Substitutions in a minibinder against a bacterial carboxypeptidase regulatory-like domain

The starting design is a helical minibinder of 86 residues, set against a bacterial carboxypeptidase regulatory-like domain-containing protein.

Target: MSIPSATRLRPARRATRFLFAPLALALIVPGCSDDGLGDRYKVSGTVTYKDKPVSSGSIQFYPAGGGGPDQRGATGVITDGSYTLSTQGNDDGAFPGDYVVAITARKPDMGEAKANAEKIGGLYRQEDVAKAYKKASSDIPTKYESPESGGLKAKVEAKSNTIDFTLTD

Starting binder: QLSPFYLALLNLMRRGQTADPLFAQAKARAGPDGLDVLKSFLIQQPSGKIAAERYPEVYRKARAPDATEEELRRFAELVLEEYRKQ

Co-folded model of the target and the binder:
Amino acid sequence: MSIPSATRLRPARRATRFLFAPLALALIVPGCSDDGLGDRYKVSGTVTYKDKPVSSGSIQFYPAGGGGPDQRGATGVITDGSYTLSTQGNDDGAFPGDYVVAITARKPDMGEAKANAEKIGGLYRQEDVAKAYKKASSDIPTKYESPESGGLKAKVEAKSNTIDFTLTD
Amino acid sequence: QLSPFYLALLNLMRRGQTADPLFAQAKARAGPDGLDVLKSFLIQQPSGKIAAERYPEVYRKARAPDATEEELRRFAELVLEEYRKQ
Repeated sequence: MSIPSATRLRPARRATRFLFAPLALALIVPGCSDDGLGDRYKVSGTVTYKDKPVSSGSIQFYPAGGGGPDQRGATGVITDGSYTLSTQGNDDGAFPGDYVVAITARKPDMGEAKANAEKIGGLYRQEDVAKAYKKASSDIPTKYESPESGGLKAKVEAKSNTIDFTLTD
Repeated sequence: QLSPFYLALLNLMRRGQTADPLFAQAKARAGPDGLDVLKSFLIQQPSGKIAAERYPEVYRKARAPDATEEELRRFAELVLEEYRKQ
């Protein structure tokens, strides 16, 4: 009376578990910034006018609730119809809240303003800069250049934000 | 009339607490020319004059022809700090 058991040698591959430096999961946490400014959230989007991307320009987000100590604006560069916002730089986005938005798509020739500034110690005069902007054509309706006249608004939420602007006449 | 650039800078000063949006605006406008206009704007503000008087070494570095962006940024932050005291 015998009960033979066939023992299969199964290599124990469980030991490879310790090889995990499981810090890879830390890379998927949305970036918590410790730069002392508090939580900013990514903001990106597009700007179009007449069904075409605005090729280059600038975009400014102004806090709608007035200028409290912790309410900061954000700005971005428009390139080929796309933008990202920075509050401190490096595309860190914006604080959550309501914003009024301005968009500029001009490239003034500062040559005369610079020449006049050189006559007075390198200080640009506002009137000379304004004259240069008046001469520059705009790729968009100029009402969008001021937050008071363009009517553009945005809400930044405590998450990644995609906010697009379709500009009209 | 104010230029769109000066208007943007004034609105950012009124609504913001750091210089970063001012610098992003200046870079968007034309790099070196934009930064030169931003420097001139800050120096000519009432808060800029106060900051220059209180922090003359920071001001001297920021207005030098070879000032770095970081040197200008340090002065800009002091200008904004003085602005917030109003």

The binder's Ser3, Pro4 and Phe5 rest on a target helix bearing Val129, Ala130 and Tyr133. Its second helix crosses the target's strands near Ser58, Gln60 and Val77, and its third lies along the target loop containing Leu123 and Tyr124. All structures are computed, and every verdict on binding is a prediction from the modelled interface, not a measurement. Each mutant is compared with its parent, the best design so far.

1. Is leucine 12 to alanine an upgrade over the parent? Prediction: no, a sideways move. Neither side chain makes a lasting contact with the target from this first-helix position, so trimming it removes little from the interface. Leucine stays.

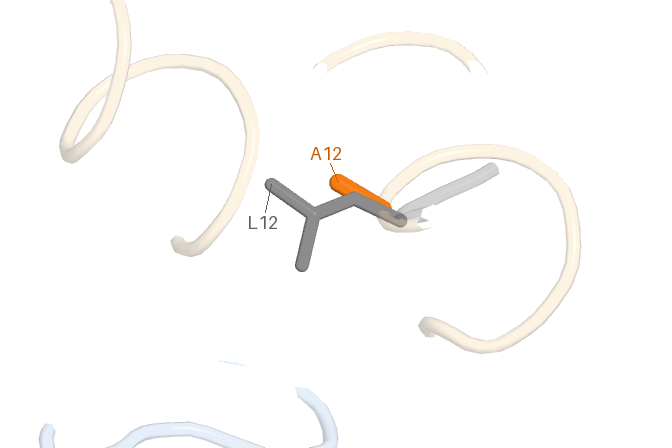
Leucine 12 to alanine, with the old side chain gray, the new one orange and no target residue near enough to appear in the blue used for the target. These views use one predicted model apiece and draw its polar contacts as dashes; some don't hold up in repeat predictions, and the text doesn't count them.

2. Where does a mutant with arginine 29 to leucine and valine 37 to leucine stand against the parent? Prediction: ahead. In the second helix, Arg29 hydrogen-bonds to target Tyr133; Leu29 holds that residue through a backbone hydrogen bond and also packs against target Ser58 and Thr104. In the third helix, Leu37 keeps target Tyr124 and trades Val129 for Met110. Binder Gln25 gains a hydrogen bond to target Ser58, while binder Asp33 loses its salt bridge to target Lys114. Better nonpolar packing plausibly outweighs that loss, though neither leucine can be credited alone. This mutant becomes the parent.

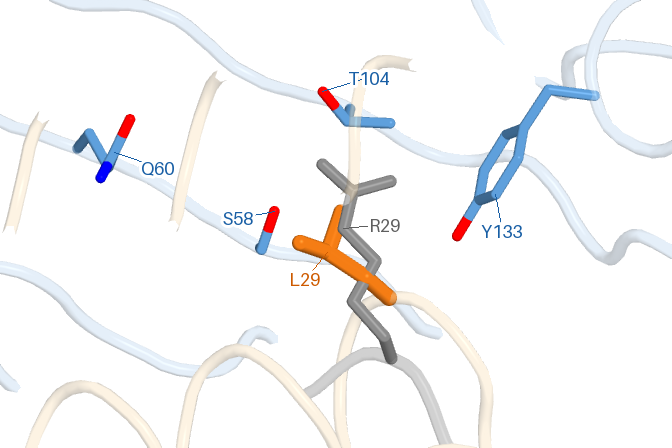
Arginine 29 to leucine, with target Ser58, Gln60, Thr104 and Tyr133.

3. Does threonine 18 to serine reduce binding? Prediction: no, binding holds. Both residues only graze target Gln88 from a binder loop, so the missing methyl group seems unimportant. Binder Ser3 slips off target Tyr133 at no evident cost. Threonine stays.

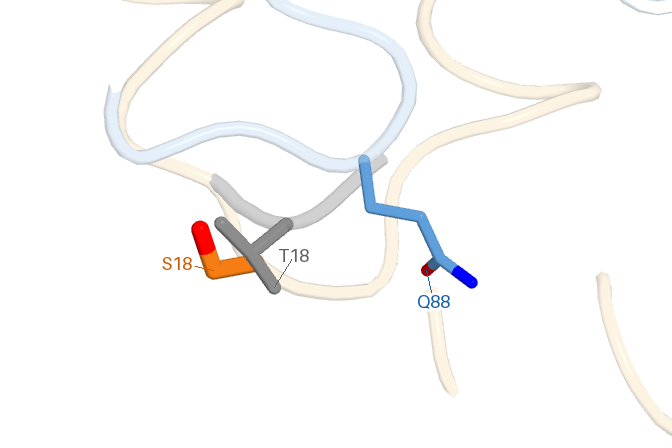
Threonine 18 to serine, beside target Gln88.

4. Suppose we change proline 32 to alanine: is this a poorer binder? Prediction: no, about as good as before. Neither residue engages the target steadily, and this loop apparently manages without proline's rigidity. The parent is unchanged.

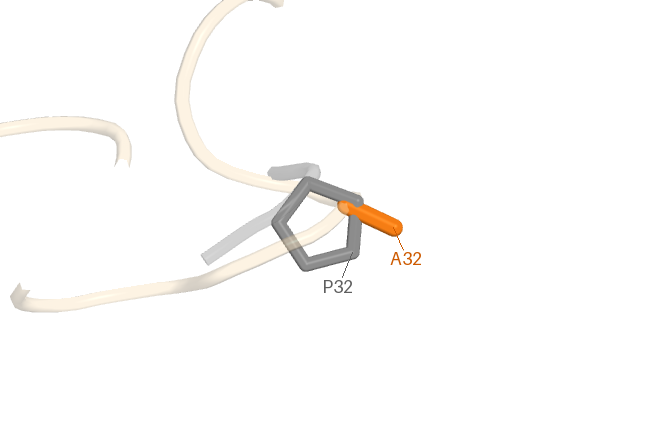
Proline 32 to alanine, with no target residue close enough to draw.

5. After phenylalanine 5 to serine and isoleucine 43 to alanine, does binding go down? Prediction: yes, a long way. Phe5 in the first helix packs against target Tyr133, and Ile43 in the third against target Leu123; their small replacements hardly reach these partners. Binder Ser3 also leaves Tyr133, and the Asp33 salt bridge returns without rescuing the mutant. Lost hydrophobic surface is the likely cause, in unknown shares between the sites. Both substitutions are dropped.

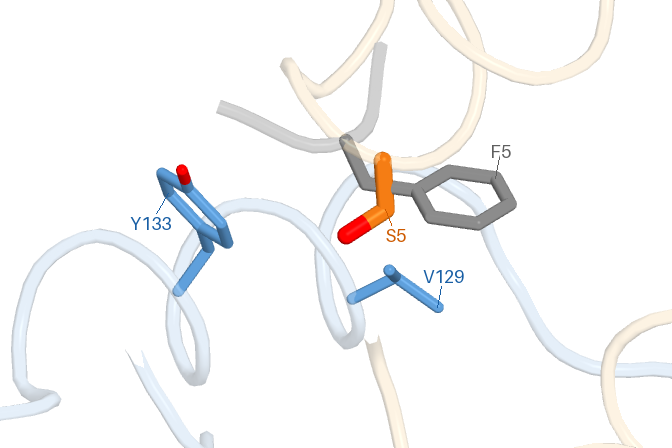
Phenylalanine 5 to serine, with target Val129 and Tyr133.

6. Is binding gained or reduced with asparagine 11 to threonine? Prediction: neither. Asn11 in the first helix brushes target Gln60 and Tyr62, whereas threonine settles against Tyr62. The pose shifts, adding hydrogen bonds from binder Arg15 and Gln17 to the target backbone but breaking the one from binder Gln25 to target Ser58. These changes may simply cancel, and asparagine stays.

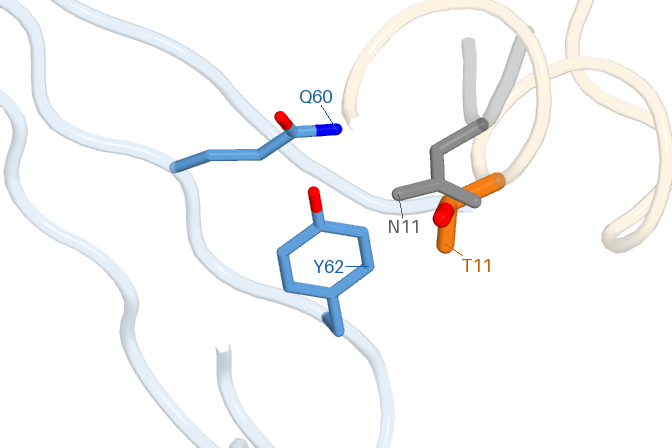
Asparagine 11 to threonine, with target Gln60 and Tyr62.

7. Is serine 3 to alanine an upgrade? Prediction: no, a downgrade. Just before the first helix, Ser3 touches target Val129, Ala130 and Tyr133. Alanine loses Tyr133, and so does the backbone hydrogen bond from binder Leu29. Serine often caps the start of a helix, so its hydroxyl may help shape this corner. We keep it.

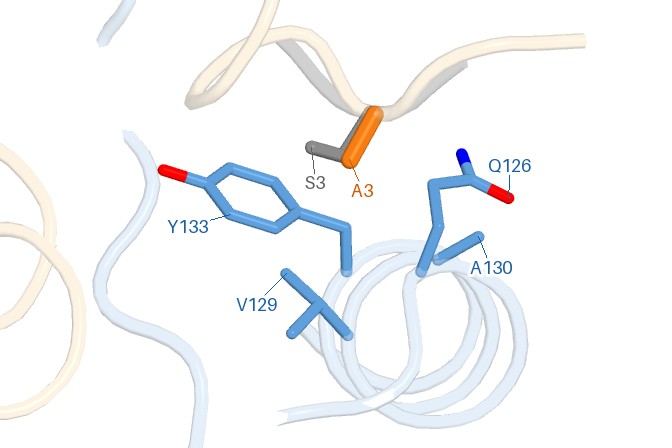
Serine 3 to alanine, with target Gln126, Val129, Ala130 and Tyr133.

8. Where does aspartate 20 to glutamine leave the design? Prediction: level with the parent. Asp20 in the second helix skims target Asn90, while the longer, neutral glutamine lies against target Gln88. The binder shifts, gaining first-helix contacts with target Tyr62, Glu145 and Pro147 but releasing target Ser58. It looks like an even exchange, and aspartate stays.

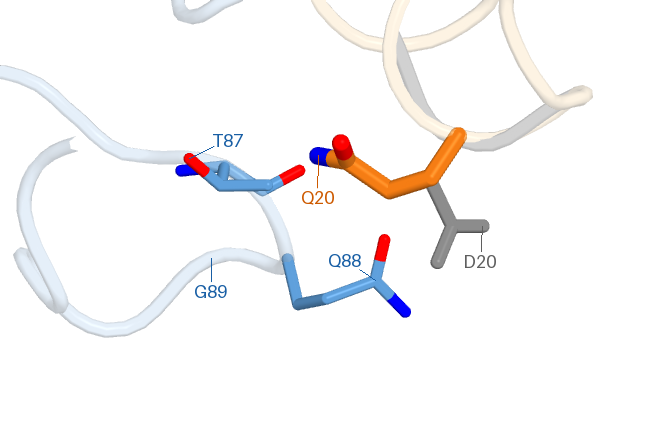
Aspartate 20 to glutamine, with target Thr87, Gln88 and Gly89.

9. Does leucine 2 to glutamine reduce binding? Prediction: no, it holds. Leu2 in the opening loop leans on target Gln126, and glutamine finds no stable partner. That contact therefore seems dispensable, but with nothing gained, leucine stays.

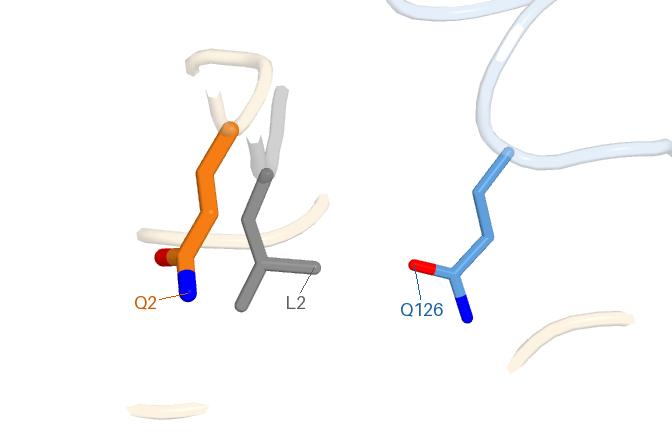
Leucine 2 to glutamine, beside target Gln126.

10. Suppose we change proline 21 to methionine: is this a poorer binder? Prediction: no, a better one. Pro21, early in the second helix, scarcely meets target Gly89. Methionine reaches target Gly73 and Ala74, where small residues plausibly leave room for a long, flexible, nonpolar side chain. The pose shifts as well, bringing the first helix against target Glu145, Ser146 and Pro147 and giving up hydrogen bonds to target Ser58 and Tyr133. This is the new parent.

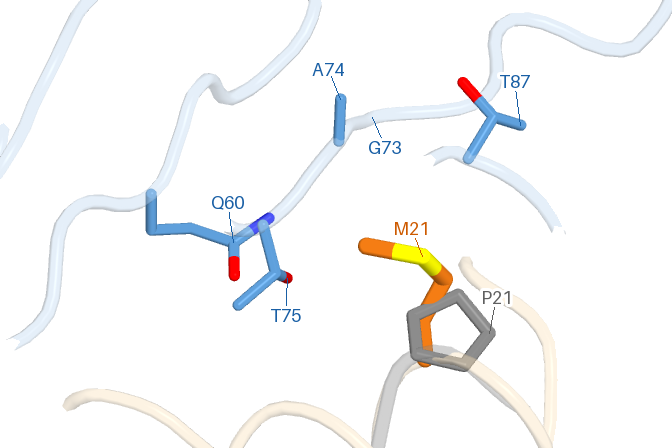
Proline 21 to methionine, with target Gln60, Gly73, Ala74, Thr75 and Thr87.

11. After leucine 2 to alanine and phenylalanine 5 to leucine, does binding go down? Prediction: yes, it falls. Position 2 gives up a faint touch on target Gln126. Leu5 still meets target Tyr133, but without an aromatic ring, and the first helix leaves target residues 145 to 147. Since position 2 tolerated glutamine, the missing ring is the likelier culprit, although this pair cannot prove it. Neither is kept.

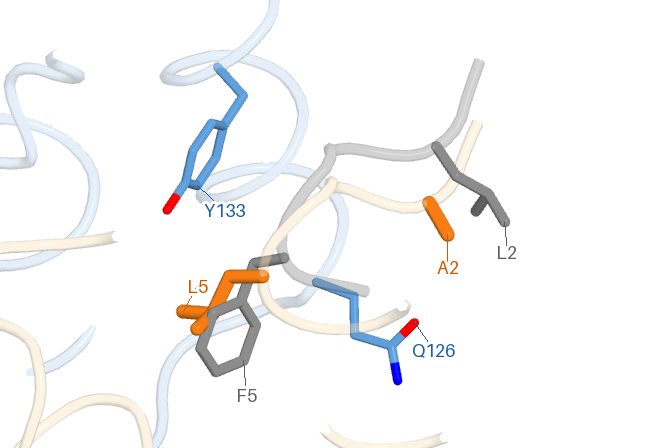
Phenylalanine 5 to leucine and leucine 2 to alanine, with target Gln126 and Tyr133.

12. Is binding gained or reduced with serine 3 to isoleucine? Prediction: reduced. Like alanine, isoleucine keeps target Val129 and Ala130 but misses Tyr133. A small and a large nonpolar replacement both fall short, which suggests that the hydroxyl matters more than bulk. Serine stays.

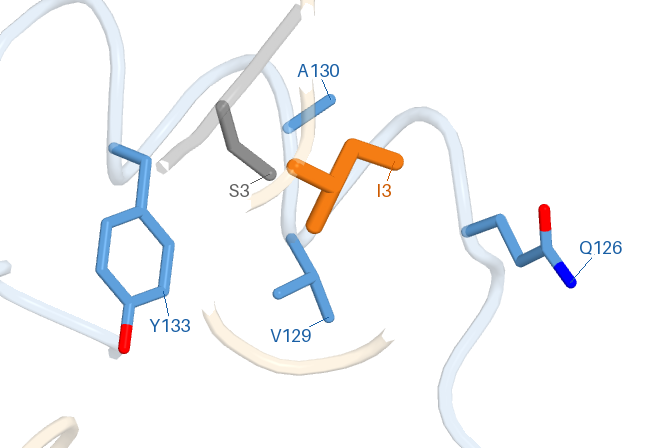
Serine 3 to isoleucine, with target Gln126, Val129, Ala130 and Tyr133.

13. Is proline 4 to lysine an upgrade? Prediction: no, a downgrade. Pro4 opens the first helix against target Tyr133 and Glu145. Lysine keeps only Glu145, without forming a salt bridge; the pose shifts, and binder Ser3 also leaves Tyr133. Proline's compact ring probably both suits the tyrosine and steadies the helix start, and it stays.

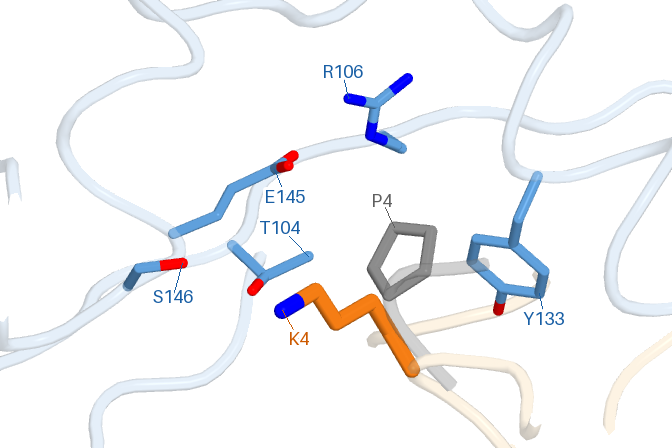
Proline 4 to lysine, with target Thr104, Arg106, Tyr133, Glu145 and Ser146.

14. Where does a mutant with proline 4 to glutamine and alanine 24 to glutamine stand? Prediction: behind the parent. Gln4 keeps target Tyr133 but loses Glu145, and binder Ser3 again comes off the tyrosine. In the second helix, position 24 moves from target Thr75 to Val77. The result fits a preference for proline, but either substitution could be responsible. Both are dropped.

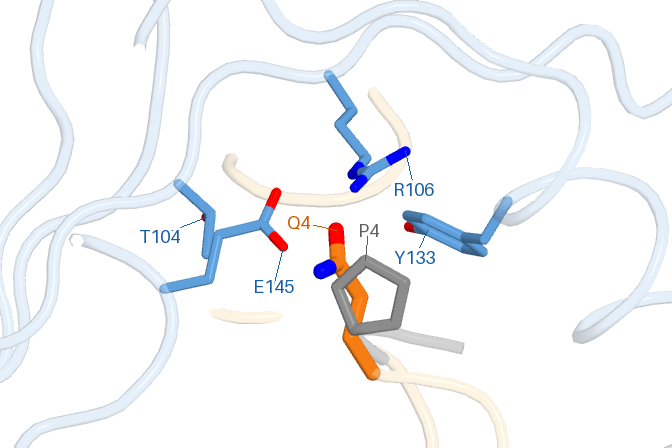
Proline 4 to glutamine, with target Thr104, Arg106, Tyr133 and Glu145.

15. Do alanine 8 to leucine and glutamine 25 to arginine reduce binding? Prediction: yes, severely. Ala8 in the first helix just reaches target Tyr62, and leucine makes only glancing contact with it and Gln60. Gln25 packs against target Gln60, whereas arginine hydrogen-bonds to target Ser58, Gln60 and the Ile59 backbone. The pose shifts away from target residues 145 to 147. The contacts alone do not explain so large a fall; perhaps two enlarged side chains crowd the same strand. Neither is kept.

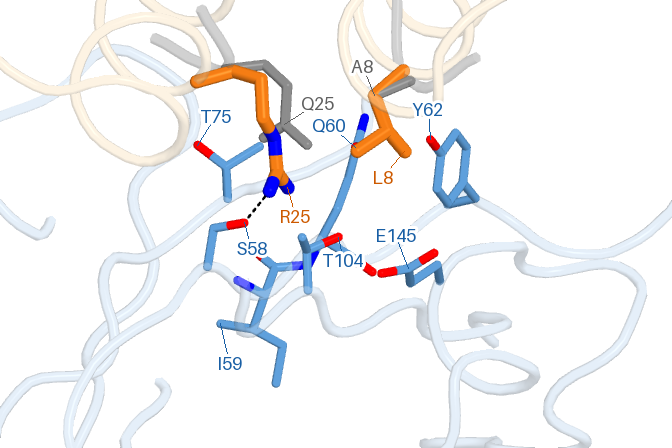
Glutamine 25 to arginine and alanine 8 to leucine, with target Ser58, Ile59, Gln60 and Tyr62 among the residues drawn.

16. Suppose we change alanine 24 to serine: is this a poorer binder? Prediction: yes, a poorer one. Ala24 sits against target Thr75, while serine only brushes target Val77 in a shifted pose. A nonpolar methyl group may suit this strand surface better than a polar side chain, which also fits the glutamine mutant. Alanine stays.

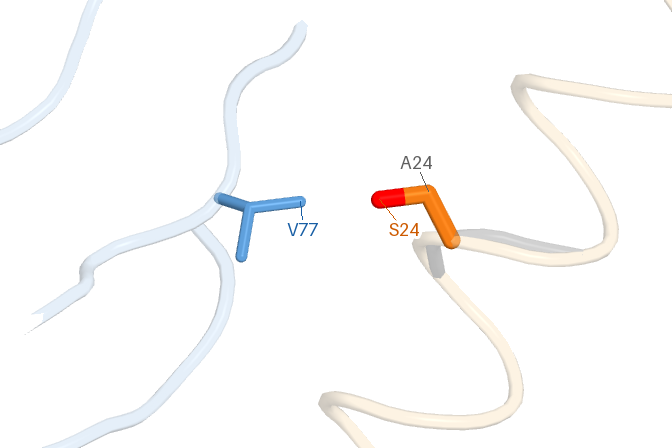
Alanine 24 to serine, beside target Val77.

17. After alanine 8 to isoleucine, does binding go down? Prediction: no, it goes up instead. Where alanine hardly meets target Tyr62, isoleucine packs against target Gln60, plausibly filling a gap over the strand. As the pose shifts, binder Leu12 reaches target Thr75, and binder Gln17 and Gln25 hydrogen-bond to the target's Thr87 backbone and Ser58. Contacts with target Glu145 and Ser146 disappear, so they seem unnecessary. This mutant becomes the parent.

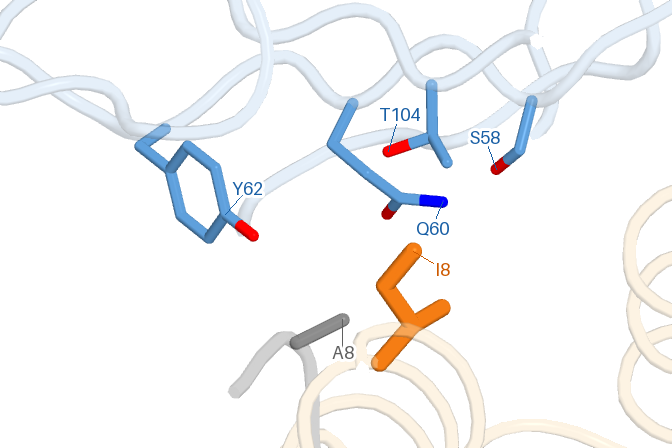
Alanine 8 to isoleucine, with target Ser58, Gln60, Tyr62 and Thr104.

18. Is binding gained or reduced with methionine 21 to isoleucine and leucine 29 to glutamine? Prediction: greatly reduced. Met21 now lies against target Thr75, Ser86 and Gly89; isoleucine keeps these and adds Gln88. Gln29 retains the backbone hydrogen bond to target Tyr133 but exchanges packing on target Ser58 and Thr104 for a hydrogen bond to Ser58. That lost packing is a plausible cause, though the stiffer, branched Ile21 may contribute. Both are dropped.

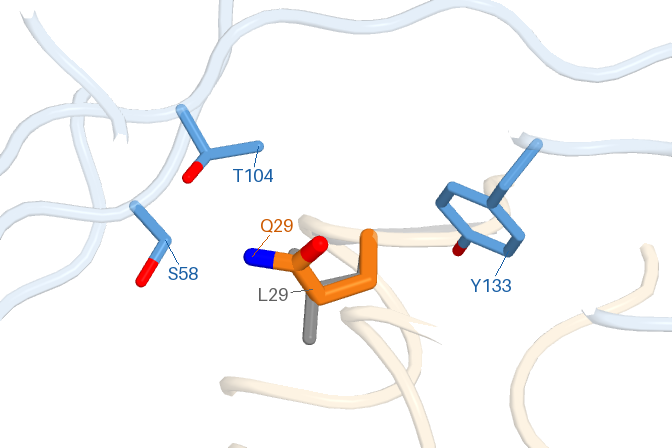
Leucine 29 to glutamine, with target Ser58, Thr104 and Tyr133.

The best design overall is mutant 17, which carries Ile8, Met21, Leu29 and Leu37. It is predicted to bind far better than the start, with a confidently modelled interface.

Final binder: QLSPFYLILLNLMRRGQTADMLFAQAKALAGPDGLDLLKSFLIQQPSGKIAAERYPEVYRKARAPDATEEELRRFAELVLEEYRKQ

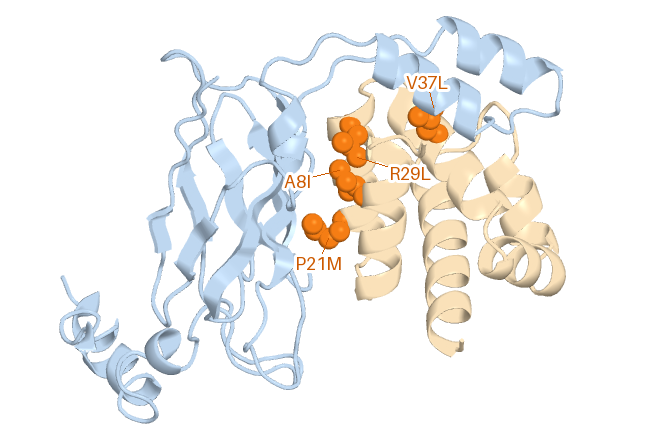
The final complex, with the target pale blue, the binder pale orange and the side chains that differ from the start as orange spheres.

So what does this target want from a binder? Around target Tyr133, the predictions favor the binder's Ser3, Pro4 and Phe5: a small hydroxyl, a rigid ring and, less certainly, an aromatic ring. Across the target's strands they favor nonpolar side chains, with Ile8 on Gln60, a long Met21 near Thr75 and Ser86, Leu29 on Ser58 and Thr104, and a small alanine at 24. Binder Gln25 supplies hydrogen bonds to the same surface.

Along the target's Met110, Leu123 and Tyr124, the favored design places Leu37 and Ile43, each tested only in a pair, while binder Ser40 and Gln44 hydrogen-bond to the Tyr124 backbone. Binder positions 2, 11, 12, 18, 20 and 32 tolerate the substitutions tried, though Leu12 reaches the target in the final pose.

The predictions argue against replacing Ser3 or Pro4, shrinking Phe5 and Ile43 together, making position 24 polar, or pairing Leu8 with Arg25 or Ile21 with Gln29. On the whole, they favor well-fitted nonpolar packing over added side-chain hydrogen bonds.